A nanobody against an MPN domain-containing protein

The starting design is a 119-residue nanobody that sits against its target, an MPN domain-containing protein, using both framework and CDR loops. All structures and binding effects described here are inferred by computation, not observed in experiment.

Target sequence: MIALEEGHIDEIRQHGERDYPFECCGLMLGRFDGGRKNVVETYPISNAREEAAKRNRFLIRPEELMRGEKRAREQGLDVVGFYHSHPDDRAVPSQYDLEHAWPTYSYIVIAVEKGHAADLRSWQMESDRSRFNEEEITGGLLTPERNNHASHHHHTHAFATVRRRRI

Starting nanobody sequence: QVQLVESGGGLVQAGGSLRLSCGASGTDLSLGIAGWYRQASGKQRELVASITSRGYAAYADSVKGRFTISRDNAKNTVYLQMNSLKPEDTAVYYCKALVQSGDTYDYYWGQGTQVTVSS

Here is the predicted structure of the unmutated complex.
């Protein structure tokens, strides 16, 4: 289970649309809580993969990953997962993603269809690394007053679709 | 040059304990996730336990309550304490970590250490 606020989802959607027709990517920074992941901050990564743009795989340059890990430490956070976009393709992890993933993290995939953000889904790998299972996305519950009230107002986008699967 | 080296494997009777160590040279293990994987003969490599840079530990169901992953940043080492060992825990155990090597940042594997649990 991963908790995302509507603002985080909007940031990921906007990043996917901005980088279309190329894959976007980034980190999710937050806290683990008994196997749950509470996202506090998204950390977008610039994807300048001119020659590799046609491959459907997760790639973050080392210096950007280092900056994201440093940012997480400065904020008392962990990297809890990754996101990337699939231009004109489904919000489903590839076989390449399966081979290179950690069961520990969440993997958000967002479909971007003709430049418009569509399905946004979260995935978590089995410990035996055999497959990804779809992971429930919930609204941010870190601030009960804000999270409870704000989460009930956002039902009209791909996030709202995912929330209906769980709420 | 970055190198991960596992140690502490060996032969042990069922019900026994072992402590595996993963030491690093040329890098700092505290920067990212580290984990222990195992591969039994003829099987795929599987994650046994992981520990994040801030110390969050996660375990495969098959080892929960028996194995404990820990990190000692002062010694630049990741440990796997294995208690109540069973014959099905027999495997080569590999350390994997996200580490920095110069200007690169990638996952590295150790060479592996054999654990054999006799009945």
């Amino acid at each position: 289970m991963i908790a995302l606020e509507e603002g985080h989802i909007d940031e990921i959607r906007q990043h996917g649309e901005r980088d279309y027709p190329f894959e976007c990517c980034g980190l999710m920074l937050g806290r683990f809580d008994g196997g749950r992941k509470n996202v506090v901050e998204t950390y977008p990564i610039s994807n300048a993969r001119e020659e590799a743009a046609k491959r459907n795989r997760f790639l973050i340059r080392p210096e950007e990953l280092m900056r994201g890990e440093k940012r997480a430490r400065e904020q008392g956070l962990d990297v809890v997962g990754f996101y990337h976009s699939h231009p004109d393709d489904r919000a489903v992890p590839s076989q390449y993603d399966l081979e290179h993933a950690w069961p520990t993290y969440s993997y958000i995939v967002i479909a971007v269809e003709k430049g418009h953000a569509a399905d946004l889904r979260s995935w978590q790998m089995e410990s035996d690394r055999s497959r990804f299972n779809e992971e429930e996305i919930t609204g941010g519950l870190l601030t009960p007053e804000r999270n409870n009230h704000a989460s009930h107002h956002h039902h009209t986008h791909a996030f709202a679709t995912v929330r209906r699967r769980r709420i | 040059q970055v190198q991960l080296v596992e140690s502490g494997g060996g032969l042990v009777q069922a019900g026994g304990s072992l402590r595996l160590s993963c030491g690093a040279s040329g890098t700092d293990l505290s920067l990212g996730i580290a984990g222990w994987y195992r591969q039994a003969s003829g099987k795929q490599r599987e994650l046994v336990a992981s520990i994040t840079s801030r110390g969050y530990a996660a375990y495969a169901d098959s080892v929960k309550g028996r194995f404990t992953i820990s990190r000692d940043n002062a010694k630049n080492t990741v440990y796997l304490q294995m208690n109540s060992l069973k014959p099905e825990d027999t495997a080569v155990y590999y350390c994997k970590a996200l580490v920095q090597s110069g200007d690169t940042y990638d996952y590295y594997w150790g060479q592996g250490t054999q654990v054999t649990v006799s009945s």

Numbering runs sequentially along each chain rather than following an antibody scheme. Residues belong to the binder unless marked as the target's.

I33, Y37, L47, S50, K96 and Y107 gather around the target's W102, which lies in a loop. Framework residues 45 to 47 run along the target's S127 to R129. CDR2 meets the target's strand residues F32 and D78, while L98 and Y105 of CDR3 rest on a target helix bearing P62, L65 and M66.

1. The first design combines Y56->L in CDR2 with T104->V and Y105->M in CDR3. Y56 lies against target F32 and hydrogen-bonds to the backbone of target G35, T104 has no steady partner, and Y105 covers target P62 and M66. The combination is computed to be strongly unfavorable and is dropped. V104 reaches target L59 and M105 forms a backbone hydrogen bond with target I60, but the bonds from position 56 and from T52 to target D78 disappear. These losses in CDR2 may outweigh the gains in CDR3.

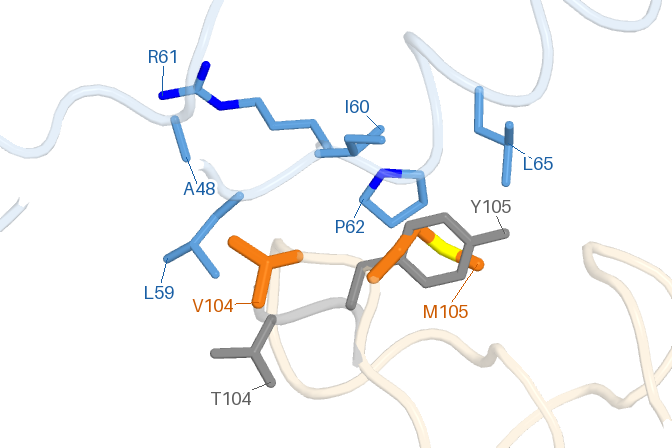
Y105->M and T104->V near target L59, I60 and P62, with the old binder overlaid on the new pose; old side chains are gray, new ones orange and target residues blue. In every panel, a dashed line is a polar contact in that particular model; the text goes by what most predictions agree on, which may be fewer bonds.

2. D106->S removes a negative charge from a CDR3 position with no steady target contact. The design ranks better and becomes the best so far. S106 only grazes target P62, so direct contacts do not explain the gain.

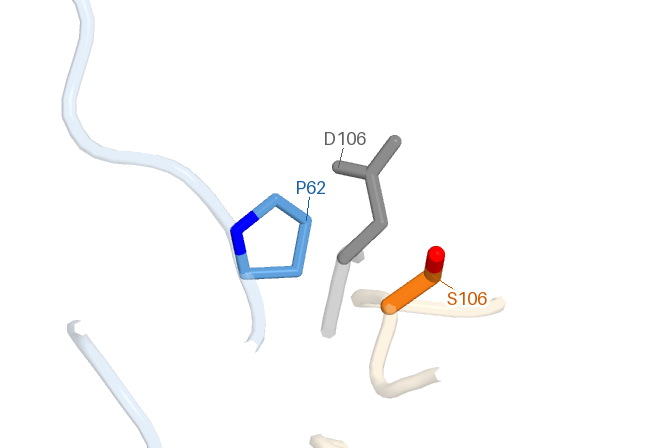
D106->S beside target P62.

3. G35->R puts a long, charged side chain on a CDR1 glycine that just brushes target W102. The mutation is predicted to be severely deleterious, and glycine stays. No reliable pose emerges, possibly because arginine cannot fit among the residues surrounding that tryptophan.

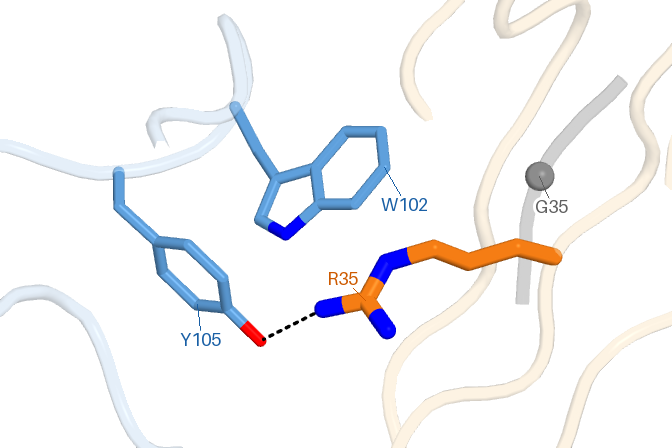
G35->R with target W102 and Y105.

4. L31->V and I33->Y both alter CDR1, where L31 touches target M66 and I33 nestles against target W102, T104 and Y105. This design ranks far worse and is discarded. Its placement on the target becomes uncertain. Crowding by the larger tyrosine is a plausible cause, though the two mutations are not separated.

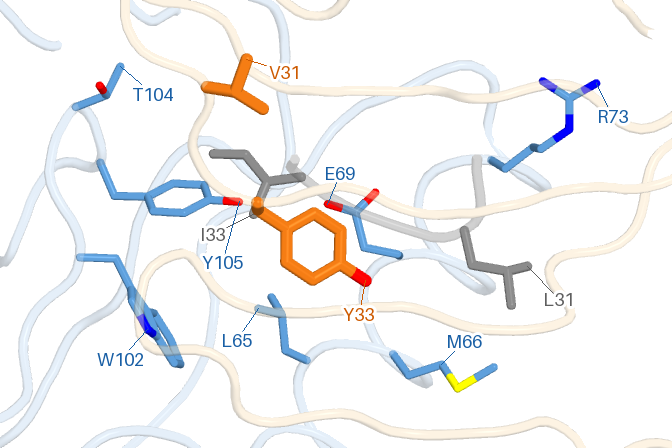
I33->Y and L31->V with target M66, W102, T104 and Y105.

5. K96->F replaces a CDR3 lysine that lies against target W102. The exchange is computed to be highly unfavorable, so lysine is retained. The model finds no dependable binding arrangement. A flexible lysine can lay its chain along an indole ring, and a rigid phenyl group may not fit the same space.

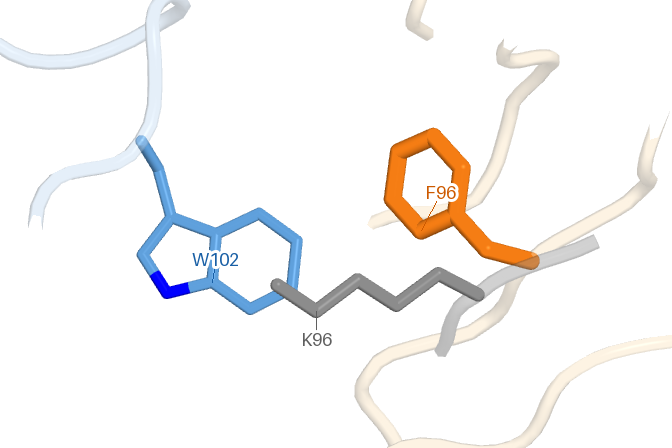
K96->F next to target W102.

6. S30->R in CDR1 accompanies Y107->M in CDR3. In the best design so far, the S30 backbone hydrogen-bonds to target R73, and Y107 contacts target L65 and W102. The pair ranks worse and is not kept. R30 reaches target M66 but brings its positive charge close to target R73, while M107 keeps only the tryptophan contact. Either repulsion or thinner packing could be responsible.

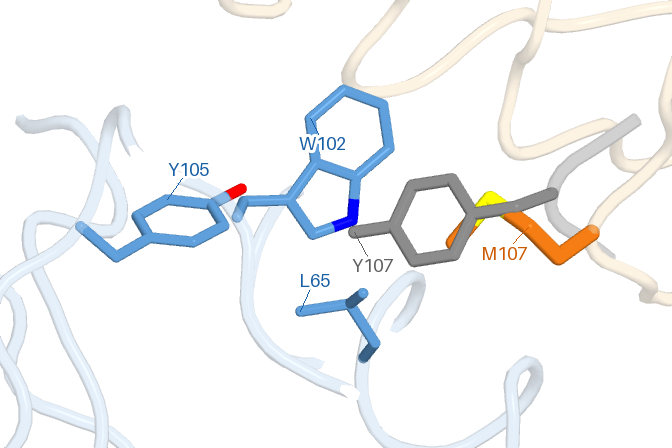
Y107->M with target L65, W102 and Y105.

7. L98->W enlarges a CDR3 residue resting on target L65 and M66. The mutation is predicted to be neutral, and leucine remains. W98 extends its reach to target P62, which suggests that the helix has room for a large ring but does not reward the extra coverage.

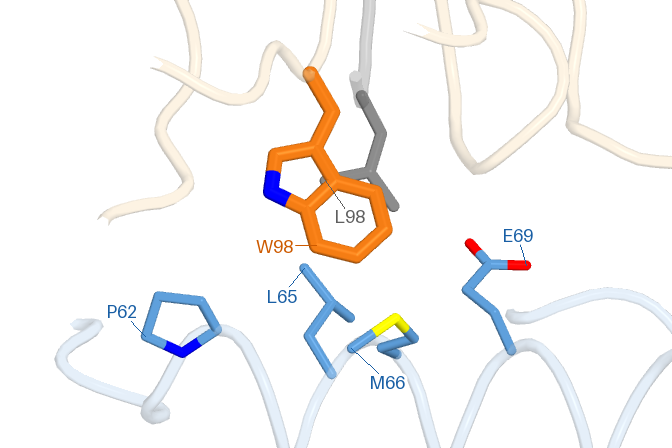
L98->W against target P62, L65 and M66.

8. Y56->R and Y105->I replace two tyrosines. Y56 contacts target F32 and the backbone of target G35, while Y105 covers target P62 and M66 and, in this background, hydrogen-bonds to target K70. Together they are computed to be very unfavorable and are set aside. Both replacements keep their packing but lose the hydrogen bonds, and the backbone bond from R54 to target D78 also goes. As in design 1, disturbance of CDR2 is a possible cause.

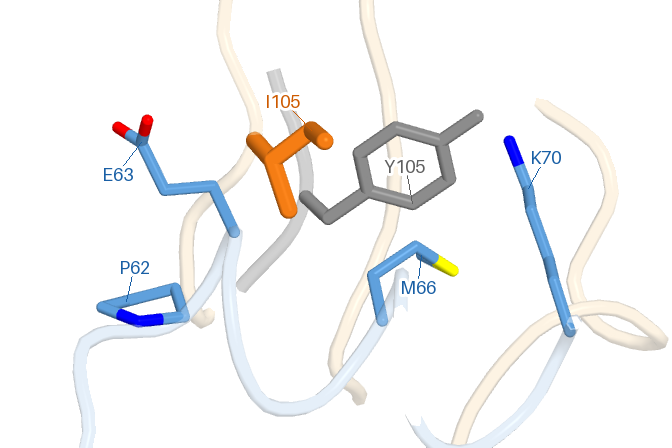
Y105->I with target P62, E63, M66 and K70.

9. S53->R changes a CDR2 serine lightly touching target E69 and D78, and Y105->P removes the ring that meets target P62, M66 and K70. The design ranks about level with the best so far, which stands. R53 forms a salt bridge with target E69 and a hydrogen bond to the backbone of target L77. P105 stays on the helix without bonding to target K70. Gains and losses may cancel, or neither may matter much.

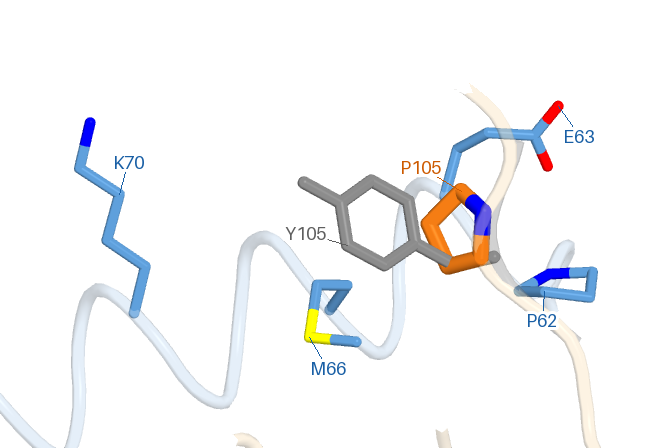
Y105->P with target P62, E63, M66 and K70.

10. L31->I shifts the branch point of the CDR1 side chain touching target M66. The predicted effect is neutral, and the mutation is not adopted. I31 leaves the methionine and only skims target E69 and R73, so the original contact seems dispensable.

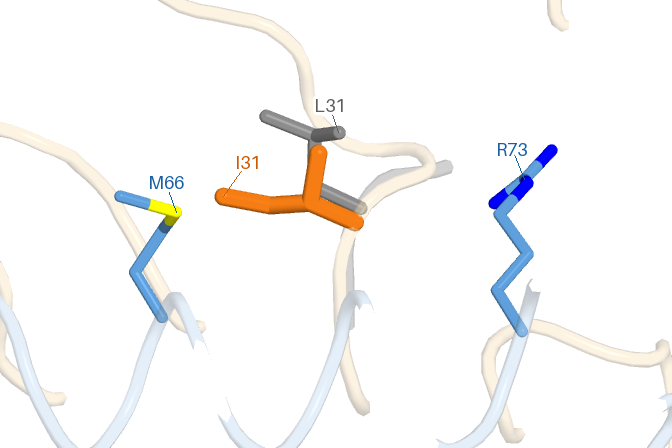
L31->I near target M66 and R73.

11. A34->P in CDR1 is paired with Y107->Q. A34 makes marginal contact with target W102, and Y107 lies against target L65 and W102. The result ranks much worse, and neither mutation is carried forward. No trustworthy pose is obtained. Proline may distort the backbone near the tryptophan, and glutamine lacks tyrosine's aromatic face, so either could contribute.

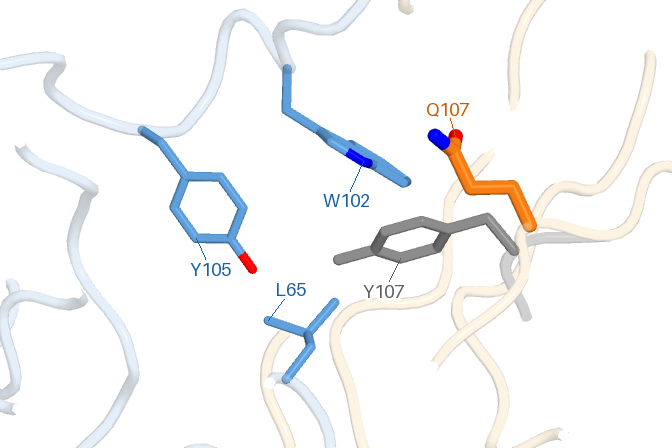
Y107->Q with target L65, W102 and Y105, the variant overlaid on the earlier pose.

12. L31->Y places an aromatic ring where leucine meets target M66. This is predicted to be neutral, leaving the best design so far unchanged. Y31 spreads over target M66, E69, K70 and R73, while the backbone bond between L47 and target S127 is lost. Here too, covering more of the helix brings no net computed benefit.

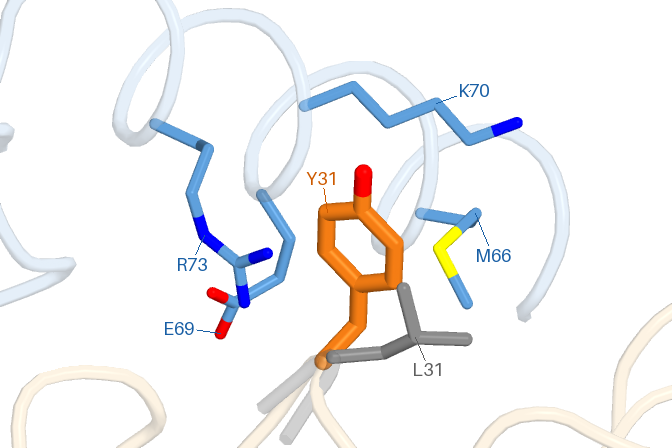
L31->Y against target M66, E69, K70 and R73.

13. G35->L, T52->K and Y107->V span all three CDRs. G35 borders target W102, T52 touches target F32 and hydrogen-bonds to target D78, and Y107 contacts target L65 and W102. The set is computed to be strongly unfavorable and is abandoned. The binder has no well-defined placement. Bulk at position 35 may suffice to explain this, as in design 3, but the other mutations also remove side chains that engage the target.

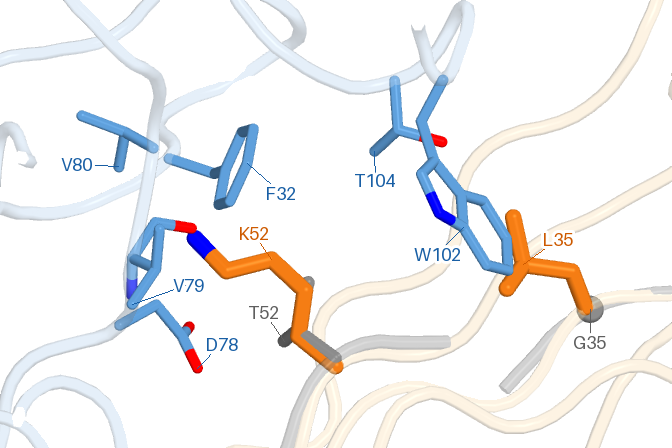
T52->K and G35->L with target F32, D78 and W102, the variant overlaid on the earlier pose.

14. Y105->F deletes the hydroxyl that bonds to target K70, and Y107->S removes the ring lying on target L65 and W102. The design ranks worse, so both tyrosines stay. F105 still covers the helix, whereas S107 hardly reaches the tryptophan. Losing Y107 is the likelier cause, since even proline at 105 is tolerated in design 9.

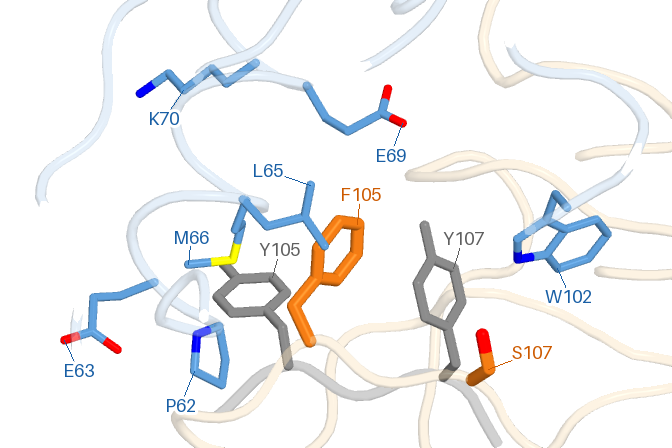
Y105->F and Y107->S with target P62, L65, M66, K70 and W102.

15. S50->D introduces a charge at a CDR2 serine that hydrogen-bonds to target T104. The mutation is predicted to be markedly deleterious and is rejected. D50 keeps that bond and presses against target W102, but I33 loses contact with target T104. The likely cost is that of partly burying a carboxylate, which must shed water without gaining a salt bridge.

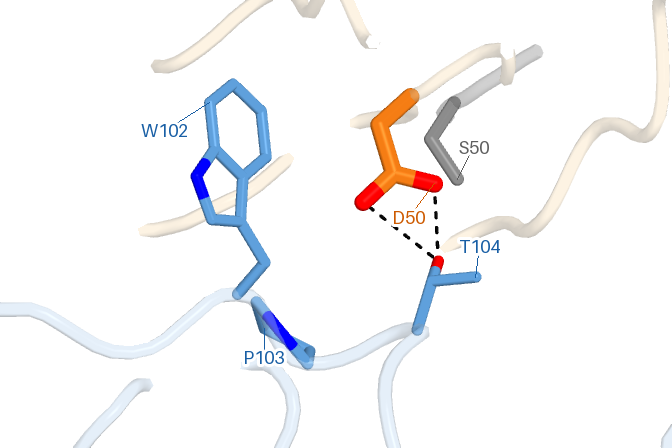
S50->D with target W102, P103 and T104.

16. L31->G, R54->G and L98->A trim a side chain in each CDR. L31 touches target M66, R54 runs along target G76, L77 and D78, and L98 rests on target L65 and M66. The trio is computed to be favorable and becomes the best design so far. G31 and A98 make no steady contacts, G54 keeps the backbone bond to target D78, and Y105 gains a hydrogen bond to target E69. Smaller residues may let the loops settle more easily, but no single mutation can be credited.

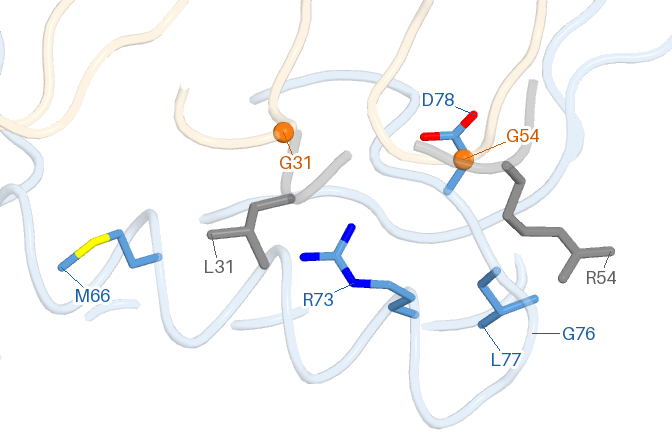
R54->G and L31->G with target M66, G76, L77 and D78.

17. A57->T in CDR2 joins V99->I and S106->D in CDR3, all at positions without steady target contacts. The ranking is essentially unchanged, and none is kept. The new residues likewise stay clear of the target. Since aspartate returns to 106 without evident cost, the gain in design 2 may depend on the surrounding sequence.

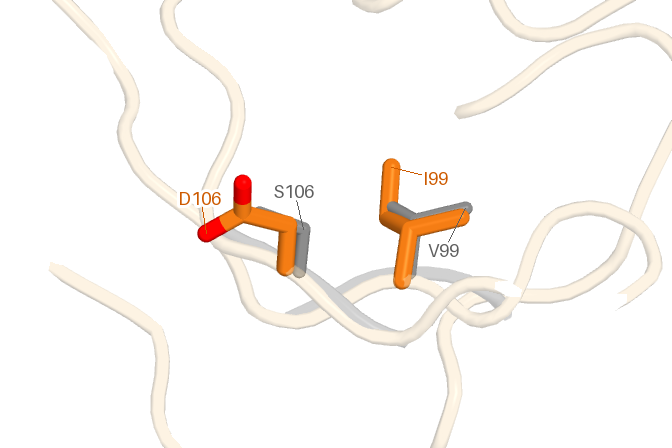
S106->D and V99->I, with no target residue close enough to be drawn.

18. T104->D and Y105->R place opposite charges side by side in CDR3. T104 grazes target P62, while Y105 covers target P62, L65 and M66 and bonds to target E69. The pair is predicted to be beneficial and is carried forward. D104 now lies against target L59, and R105 only brushes target P62. These sparse contacts do not account for the improvement, and neither mutation is tested alone.

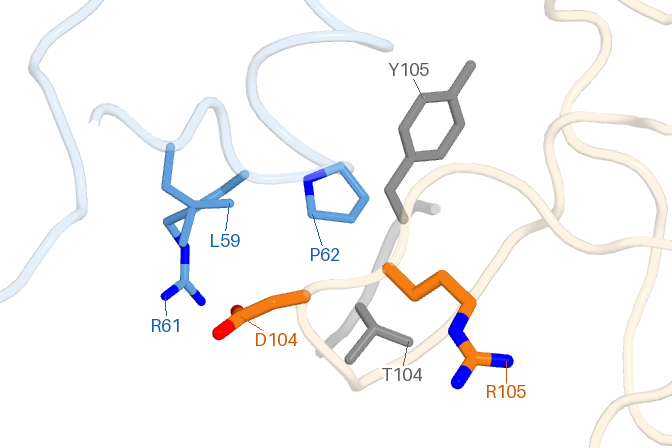
Y105->R and T104->D with target L59, R61 and P62, the old binder overlaid on the new pose.

Design 18 is the best overall. It carries L31->G, R54->G, L98->A, T104->D, Y105->R and D106->S, ranks far better than the starting design, and has a confidently predicted interface.

Final nanobody sequence: QVQLVESGGGLVQAGGSLRLSCGASGTDLSGGIAGWYRQASGKQRELVASITSGGYAAYADSVKGRFTISRDNAKNTVYLQMNSLKPEDTAVYYCKAAVQSGDDRSYYWGQGTQVTVSS

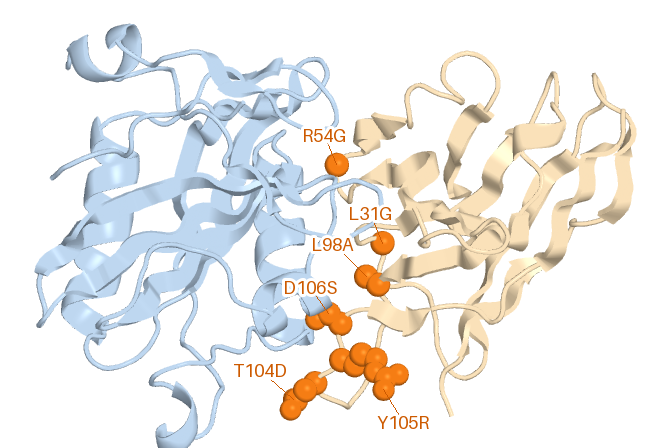
The final complex, with the target pale blue, the binder pale orange and side chains that differ from the start shown as orange spheres.

The predictions favor a binder that closely surrounds the target's W102, using the compact hydrophobic I33, aromatic Y37 and Y107, and flexible K96. Glycine at 35 and a small, uncharged hydrogen-bonding residue at 50 suit this site. Single mutations argue against arginine at 35, phenylalanine at 96 and aspartate at 50. Every design replacing I33, A34 or Y107 also ranks worse, though always with other mutations present.

Around the target's F32 and D78, the favored arrangement has small polar residues at 52 and 53, a backbone hydrogen bond from 54, where glycine suffices, and tyrosine at 56, whose individual contribution is untested. Framework residues E46 and L47 hold the target's S127 and D128 at another edge.

The target helix from P62 to R73 appears less demanding. Extra bulk at 31 or 98 brings no predicted gain, and arginine at 30, near the target's R73, is suspect. The best-ranked combination has small residues at 31 and 98 and the aspartate-arginine pair at 104 and 105, leaving the helix lightly covered and the tryptophan site intact.